# Shaping a nanobody against a Gaiavirus HTH binding protein

The target is an HTH binding protein from Gaiavirus, or possibly one domain of it: MPQFIDDPRWSTENVSKIMQHNGIHSPADLAKAIPISRATLYRAFGTNWSGRATERLVEAIAVRFRVPSYLLVKESPCSAPQPTKRPESGKRNRSGSRGDR

The starting binder is a 125-residue nanobody: QVQLVESGGGSVQAGGSLRLSCVASGDTFSISVMGWFRQAPGKEREGVAALYKKFDIAYYADSVKGRFTVSLDNAKNTVYLQMNSLKPEDTALYYCAAAPDQGPSPLLQEFYDYWGQGTQVTVSA

Computed backbone of the complex, before any changes:
């Protein structure tokens, strides 16, 4: 469950790196890339990629820039990584090439 | 079909530094994350550091934060692990790993598809 039990905060460092990689220098630039208004983005990010994240915004950014959602937010107790191994041991992702694109 | 070759291991006294290198070859454009893992004698292999290649975003195990730094040279498809302030408990066989994508944690070995043979790091008291 990639859960937002309490409104998580943006991982400012990670978000900044992701935006820089994509040529996005401000929430106004981001508004040109995703279908969310400038006002909403400034409310969510302020002026320095910080603040509260909502599931909707996290998902929109993750889809647009093809990044895992957990890179965008700070860790919370509920979003902690899974246990060190899966319930069923055996072959993991052992197909020679992934094949999915 | 990615091959990973580690180098830079060796012996050093506590407090010293080493830099490990891992050169990736083959279908490297499909690789999204590279990580470093280690296995000390009698212990399970554990994640040490990982780097999301595209964004230069790094993660570290708590035991190495502030002492180890992972970095990438995109032109050479090489990831580095700079290890400073080494302690005897850092003694282990260090592995480089790579994956086209990874799950919820970049330090979980089960999400990595390709592995190197390992390079030994020995830290004496």
């Amino acid at each position: 469950m990639p859960q937002f039990i309490d409104d998580p905060r943006w991982s400012t460092e990670n978000v900044s790196k992701i935006m820089q990689h994509n040529g996005i220098h401000s929430p106004a630039d981001l508004a040109k890339a995703i279908p969310i208004s400038r006002a909403t983005l400034y409310r969510a990010f302020g002026t320095n990629w910080s603040g509260r994240a909502t599931e909707r915004l996290v998902e929109a950014i993750a889809v647009r820039f093809r990044v895992p959602s957990y890179l965008l937010v700070k860790e919370s107790p509920c979003s902690a990584p899974q246990p060190t191994k899966r319930p069923e041991s055996g072959k993991r992702n052992r197909s020679g090439s992934r094949g999915d694109r | 079909q990615v091959q990973l070759v580690e180098s830079g291991g060796g012996s050093v006294q506590a407090g010293g530094s080493l830099r490990l290198s891992c050169v990736a070859s083959g279908d490297t454009f499909s690789i999204s994350v590279m990580g470093w893992f280690r296995q000390a004698p009698g212990k399970e292999r554990e994640g040490v550091a990982a780097l999301y290649k595209k964004f230069d975003i790094a993660y570290y195990a708590d035991s190495v934060k502030g002492r180890f730094t992972v970095s990438l040279d995109n032109a050479k498809n090489t990831v580095y692990l700079q290890m400073n302030s080494l302690k005897p408990e850092d003694t282990a066989l260090y592995y480089c790993a790579a994956a086209p994508d990874q799950g919820p944690s970049p330090l979980l070995q089960e999400f990595y598809d390709y592995w190197g043979q390992g390079t030994q790091v020995t830290v004496s008291a």

The target site includes the helical residues Asn14, Lys17, Ile18, His21 and Asn22, and a stretch of helix and loop from Phe65 to Pro77. Numbering is sequential along each chain and follows no antibody scheme. All structures and binding effects here are computed, not measured, and may be mistaken. Each trial modifies the incumbent, the best design so far.

## Trial 1: Lys54Arg, Gln102Leu

The binder takes arginine in place of Lys54 in CDR2 and leucine in place of Gln102 in CDR3. The starting design has no reliable pose, so its contacts are unknown. The variant is predicted to bind about the same. Arg54 lies against target His21 and Leu102 against target Pro68, but the starting design stays.

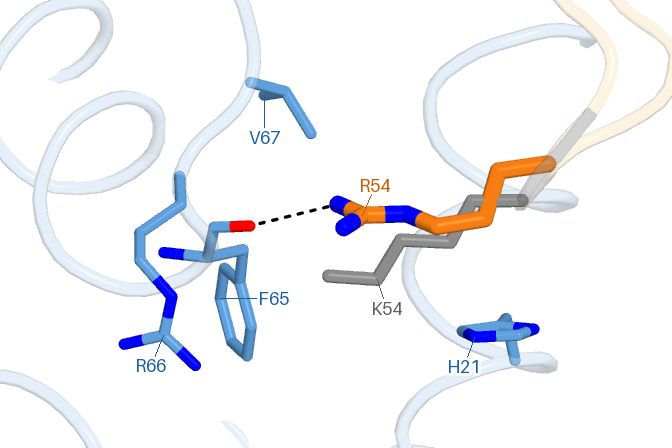
Arginine (orange) in place of binder Lys54 (gray), with target His21, Phe65, Arg66 and Val67 (blue). Only one of the repeated predictions is pictured each time, with dashes for its possible hydrogen bonds; the discussion ignores those that don't recur across predictions.

## Trial 2: Tyr52Phe, Gly103Pro

The same design receives phenylalanine in place of Tyr52 in CDR2 and proline in place of Gly103 in CDR3. With these in place, it is expected to bind far better, and becomes the incumbent. Phe52 packs against target Tyr70 and Leu71, while the Pro103 backbone hydrogen-bonds to that tyrosine. Shedding a hydroxyl may ease burial of the ring, and proline may stiffen the loop, though their contributions cannot be separated.

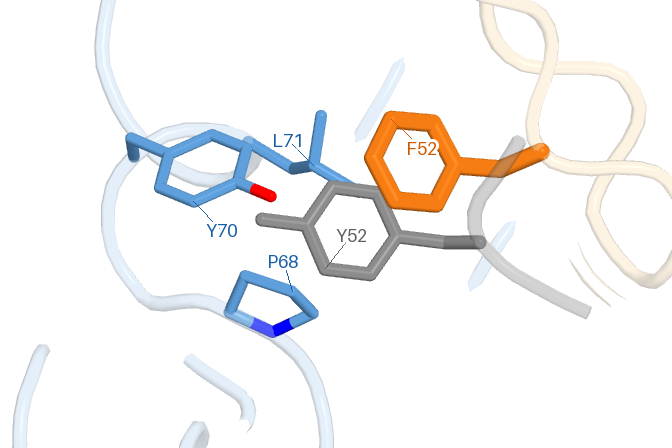
Phenylalanine in place of binder Tyr52, with target Pro68, Tyr70 and Leu71.

## Trial 3: Lys54Thr, Phe55Asn

CDR2 takes threonine in place of Lys54, which contacts target His21, and asparagine in place of Phe55, which covers target Ile18, His21 and Val67. One would expect much weaker binding than the incumbent's. No dependable pose remains, perhaps because a small amide cannot cover that largely nonpolar patch.

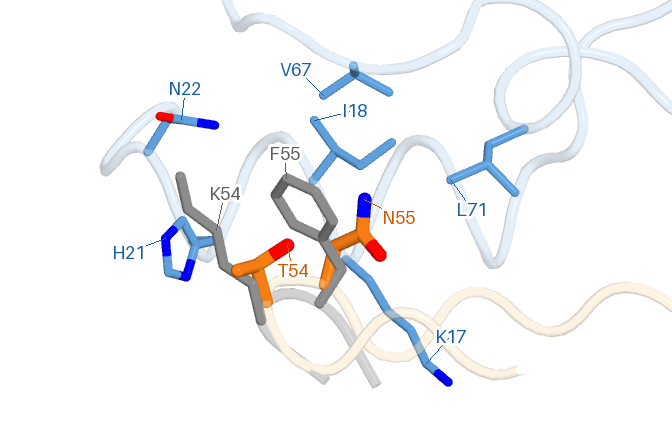
Binder mutations Phe55Asn and Lys54Thr, with target Ile18, His21 and Val67.

## Trial 4: Pro103Asp, Pro104Trp

CDR3 takes aspartate in place of Pro103, whose backbone bonds to target Tyr70, and tryptophan in place of Pro104, which grazes target Tyr70 and Asp100. In prediction, the variant performs worse than the incumbent. The pose shifts: Asp103 only brushes target Arg66, while Trp104 takes over the backbone bond and meets target Pro87. Removing both prolines may loosen the loop.

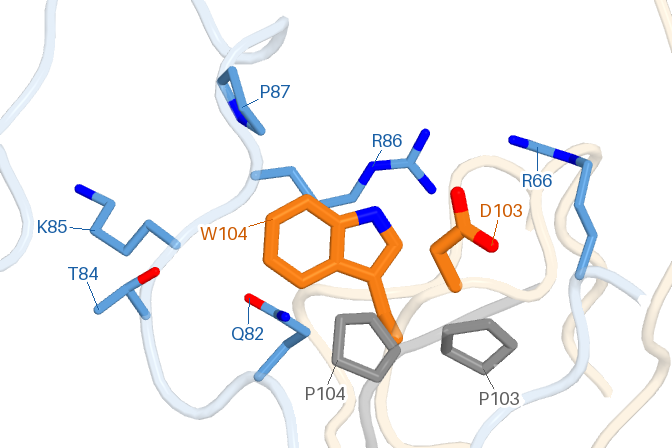
Binder mutations Pro104Trp and Pro103Asp, with target Arg66 and Pro87.

## Trial 5: Phe52Gly, Tyr59Asp

CDR2 receives glycine in place of Phe52 and aspartate in place of Tyr59. Both original rings rest on target Tyr70, and Phe52 also on target Leu71. The pair badly hurts computed binding. The binder has no settled position, plausibly because it loses aromatic packing around that tyrosine.

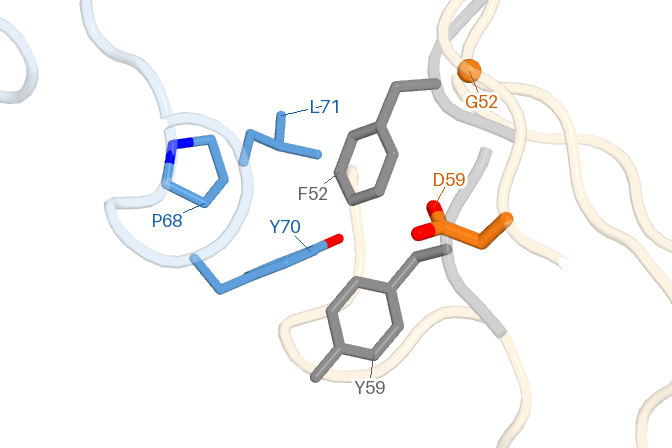
Binder mutations Tyr59Asp and Phe52Gly, with target Pro68, Tyr70 and Leu71.

## Trial 6: Phe55Thr, Tyr59Met

Threonine stands in place of Phe55, which meets target Ile18, His21 and Val67, and methionine in place of Tyr59, which meets target Tyr70. The predicted interface is far weaker. No convincing pose emerges, suggesting that small or flexible side chains substitute poorly for at least one of these rings.

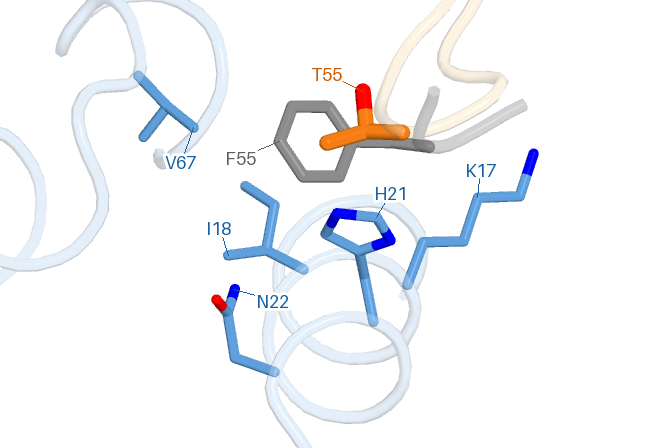
Threonine in place of binder Phe55, with target Ile18, His21 and Val67.

## Trial 7: Ile57Thr, Ala58Ser, Phe111Tyr

CDR2 takes threonine in place of Ile57 and serine in place of Ala58, and CDR3 tyrosine in place of Phe111. Only Ile57 has steady contacts, with target Asn14, Lys17, Ile18 and Leu71. So altered, the binder is expected to bind far worse. It cannot be placed reliably, and the contacts do not reveal which mutation or combination is responsible.

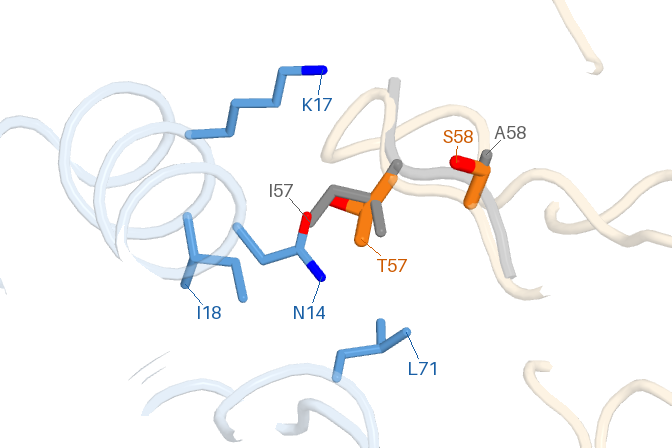
Binder mutations Ile57Thr and Ala58Ser, with target Asn14, Lys17, Ile18 and Leu71.

## Trial 8: Phe55Tyr, Ala58Ser

Tyrosine goes in place of Phe55, over target Ile18, His21 and Val67, and serine in place of Ala58, which has no steady partner. One would expect tighter binding, and both mutations are carried forward.

Tyr55 keeps the ring's packing and adds hydrogen bonds to target Asn22 and the target Phe65 backbone. Ser58 makes no lasting contact, and binder Lys54 leaves target His21. The likely gain is a hydroxyl that reaches polar groups at the rim of a nonpolar patch, although it is not tested alone.

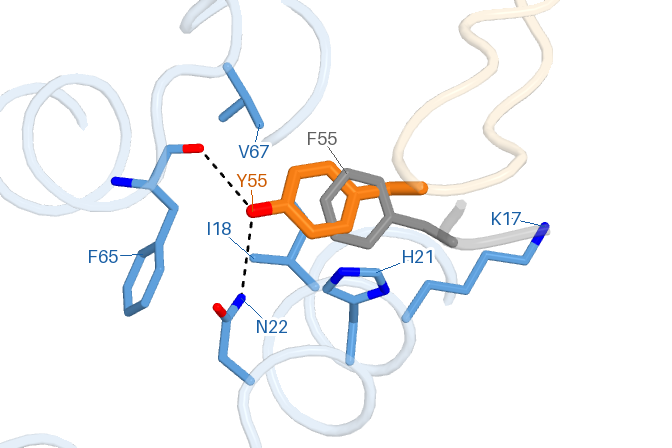
Tyrosine in place of binder Phe55, with target Ile18, His21, Asn22, Phe65 and Val67.

## Trial 9: Ile57Thr, Asp101Arg, Leu108Gly

Threonine goes in place of Ile57, now against target Asn14, Ile18 and Leu71. CDR3 takes arginine in place of Asp101, which lacks steady contacts, and glycine in place of Leu108, which touches target Pro83. The variant is predicted to outperform the incumbent, and replaces it.

Thr57 retains target Asn14 and Ile18, while Arg101 and Gly108 hold nothing steadily. In a shifted pose, binder Lys54 hydrogen-bonds to the backbone of target Phe65 and Arg66, and binder Tyr55 loses its Phe65 bond but packs against target Asn22. This reseating may explain the gain. Thr57 also appears in trial 7, so its companions evidently matter.

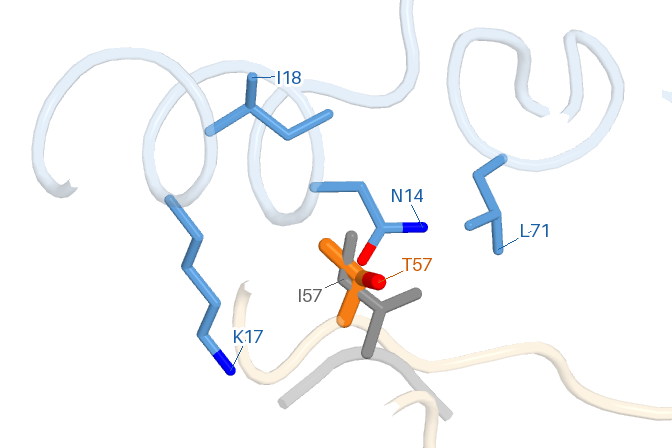
Threonine in place of binder Ile57, with target Asn14, Lys17, Ile18 and Leu71.

## Trial 10: Met34Leu, Gln102Asn, Phe111Tyr

The mutations are leucine in place of Met34 in CDR1, asparagine in place of Gln102 and tyrosine in place of Phe111. Only Gln102 engages the target, touching Pro68 and bonding to the Arg66 backbone. Together they neither help nor hurt predicted binding appreciably. As the pose shifts, Asn102 keeps the packing but loses the bond, which seems dispensable here, and Tyr111 grazes target Pro83.

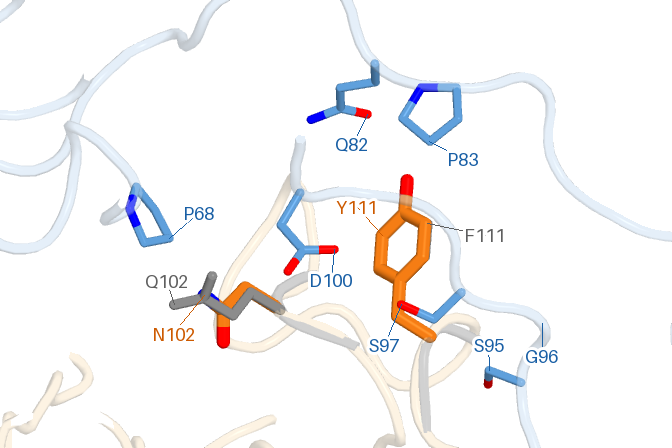
Binder mutations Gln102Asn and Phe111Tyr, with target Pro68 and Pro83.

## Trial 11: Ser32Val, Met34Leu

CDR1 takes valine in place of Ser32 and leucine in place of Met34, both without steady target contacts. The modelled interface is about as strong as before. The new side chains are equally unengaged, which probably explains the indifference.

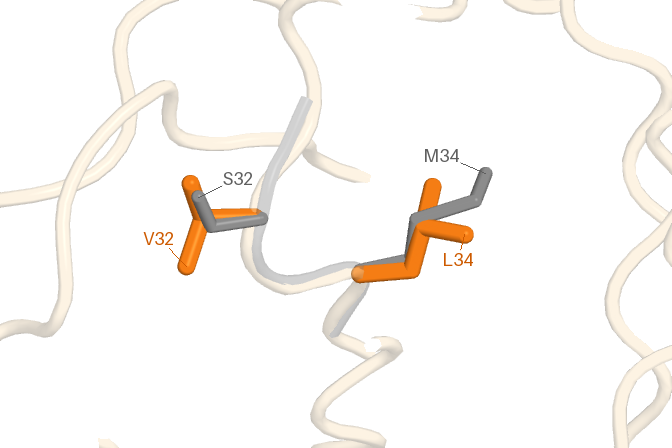
Binder mutations Ser32Val and Met34Leu, with no target residue near enough to draw.

## Trial 12: Thr57Asp, Pro104Leu, Pro106Leu

Aspartate goes in place of Thr57, which contacts target Asn14 and Ile18. Leucines replace Pro104 and Pro106, which respectively skim and press on target Tyr70. With these in place, expected binding is far worse. The pose becomes uncertain; a charge beside nonpolar Ile18 and a more flexible CDR3 are both possible causes.

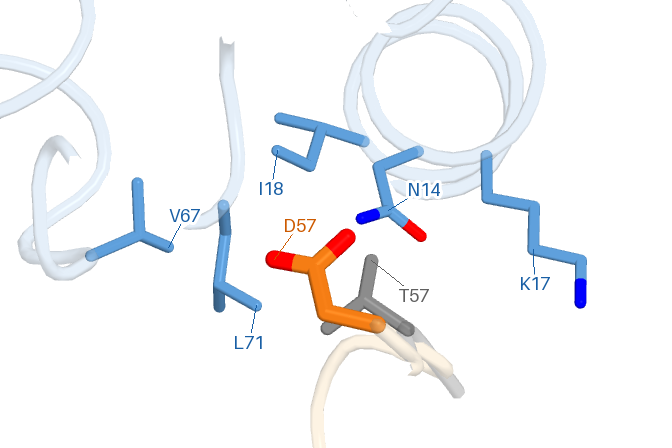
Aspartate in place of binder Thr57, with target Asn14, Lys17 and Ile18.

## Trial 13: Phe52Asn, Ser58Tyr, Pro106Gln

The binder takes asparagine in place of Phe52, tyrosine in place of Ser58 and glutamine in place of Pro106. Phe52 contacts target Tyr70 and Leu71, Pro106 shares Tyr70, and the Ser58 backbone now bonds to target Asn14. One would expect much weaker binding. No reliable pose survives, perhaps because amides suit the hydrophobic surface poorly or Tyr58 crowds its neighbors.

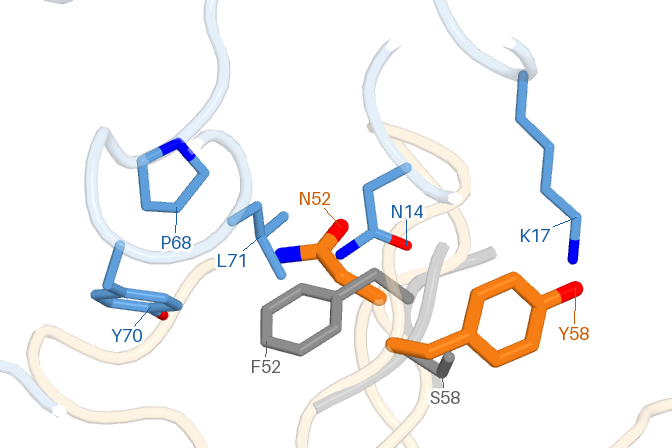
Binder mutations Ser58Tyr and Phe52Asn, with target Asn14, Tyr70 and Leu71.

## Trial 14: Gln102Asn, Phe111Tyr

Asparagine stands in place of Gln102, the partner of target Arg66 and Pro68, and tyrosine in place of the unengaged Phe111. Predicted performance is on par with the incumbent. The pose shifts, Tyr111 finds no steady partner, and Asn102 retains only Pro68, again suggesting that the longer amide's hydrogen bond adds little.

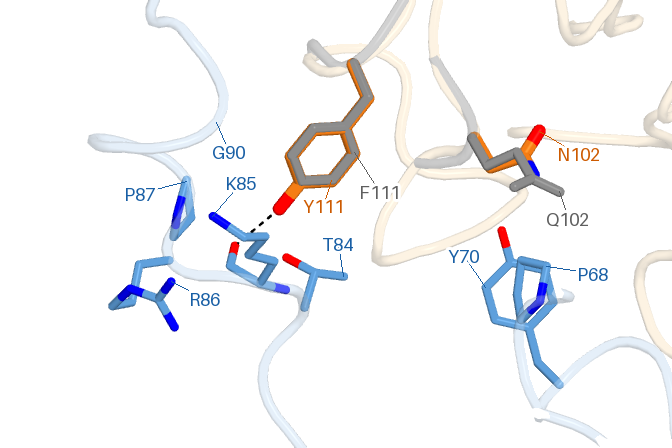
Binder mutations Gln102Asn and Phe111Tyr, with target Pro68, Tyr70 and Pro87.

## Trial 15: Thr57Ala, Tyr59Gln, Pro103Gln

Alanine goes in place of Thr57, beside target Asn14 and Ile18, and glutamine in place of both Tyr59 and Pro103. Tyr59 lies against target Tyr70 and Pro77 and hydrogen-bonds to target Ser76; the Pro103 backbone bonds to Tyr70. The set greatly hurts computed binding.

In a shifted pose, Ala57 touches target Asn14 and Leu71, and both glutamines bond to Tyr70. However, Gln59 misses Ser76 and Pro77, and binder Lys54 trades its backbone partners for packing on target His21. Hydrogen bonds to Tyr70 apparently cannot make up for these losses.

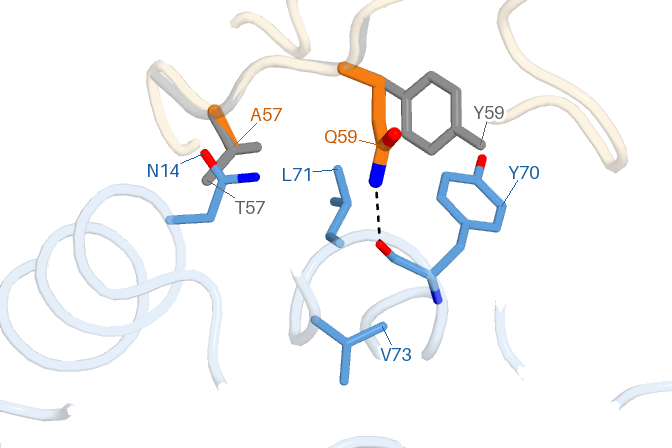
Binder mutations Tyr59Gln and Thr57Ala, with target Asn14, Tyr70 and Leu71.

## Trial 16: Phe52Val, Gln102Asn

Valine goes in place of Phe52, on target Tyr70 and Leu71, and asparagine in place of Gln102, at target Arg66 and Pro68. The predicted interface is far weaker. Val52 reaches only Leu71, and Asn102 only Pro68. Since Asn102 is tolerated in trials 10 and 14, the lost ring contact with Tyr70 is the likelier cause.

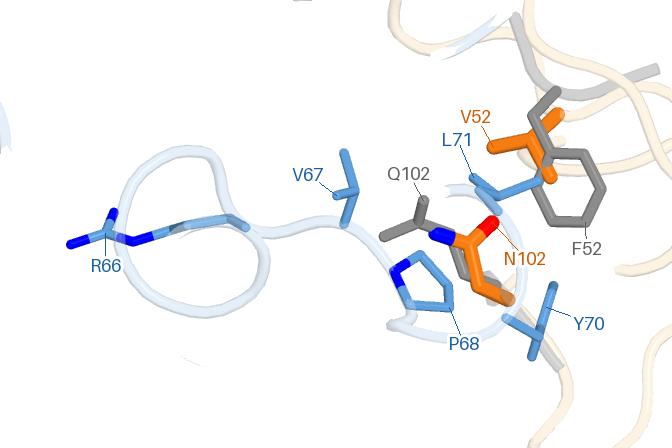
Binder mutations Gln102Asn and Phe52Val, with target Arg66, Pro68, Tyr70 and Leu71.

## Trial 17: Lys54His, Pro103Ser

Histidine stands in place of Lys54, which bonds to the target backbone at Phe65 and Arg66, and serine in place of Pro103, which bonds to target Tyr70. So changed, the binder is expected to bind far worse. The pose shifts, and Ser103 keeps its backbone bond, but His54 merely brushes target His21. Histidine probably lacks lysine's reach, and serine may relax the loop.

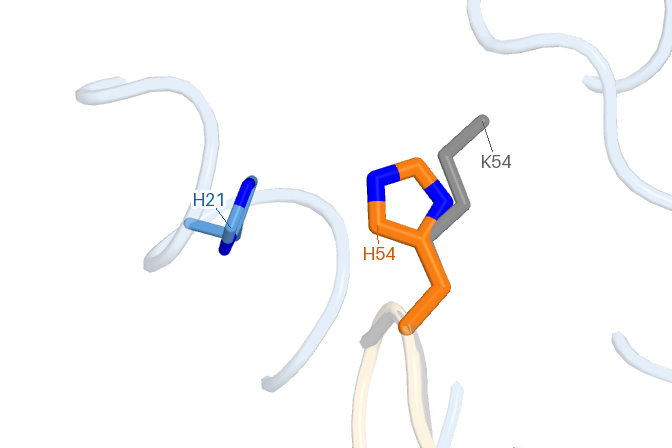
Histidine in place of binder Lys54, with target His21.

## Trial 18: Ser32Val, Phe111Tyr

The binder takes valine in place of Ser32 and tyrosine in place of Phe111, neither in steady contact with the target. One would expect binding about as tight as the incumbent's. Both replacements stay unengaged, and binder Lys54 loses its bond to target Arg66 at little apparent cost.

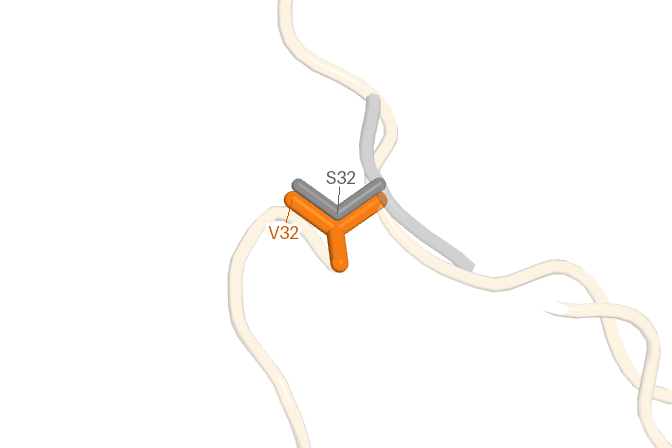
Valine in place of binder Ser32, with no target residue near enough to draw.

## The resulting design

The best design overall comes from trial 9: QVQLVESGGGSVQAGGSLRLSCVASGDTFSISVMGWFRQAPGKEREGVAALFKKYDTSYYADSVKGRFTVSLDNAKNTVYLQMNSLKPEDTALYYCAAAPRQPPSPLGQEFYDYWGQGTQVTVSA

It carries Phe52, Tyr55, Thr57, Ser58, Arg101, Pro103 and Gly108. Its interface is confidently modelled, and it is predicted to bind far better than the starting design.

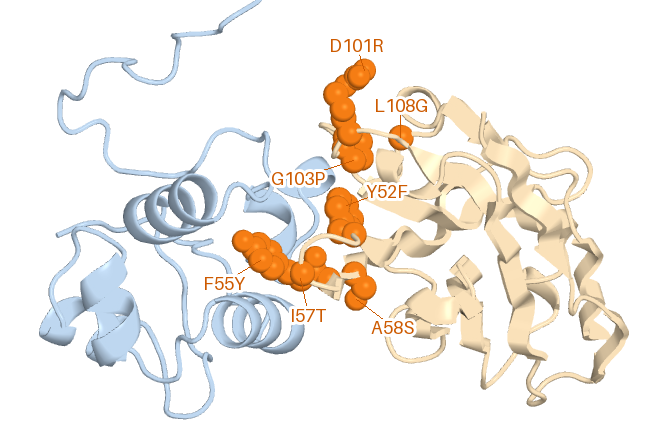
The final complex, with the target pale blue, the binder pale orange and side chains that differ from the start as orange spheres.

## What this target wants

The predictions favor an interface led by three aromatic residues in CDR2. Phe52 covers target Tyr70 and Leu71; Tyr55 covers target Ile18, His21, Asn22 and Val67; and Tyr59 spans target Tyr70, Ser76 and Pro77. Between them, the favored pattern has a long hydrogen-bond donor at binder position 54 and an uncharged, branched residue at 57. Binder Asp56 forms a salt bridge with target Lys17, and framework Lys65 bonds to the target Lys74 backbone, though no trial varies either.

In CDR3, the predictions favor keeping Pro103, Pro104 and Pro106 beside target Tyr70. Binder positions 32, 34, 102 and 111 tolerate the modest substitutions tried, without benefit. The changes to avoid are nonaromatic residues at 52, 55 or 59 and loss of those prolines: every such variant is predicted to bind more weakly, although each carries more than one mutation.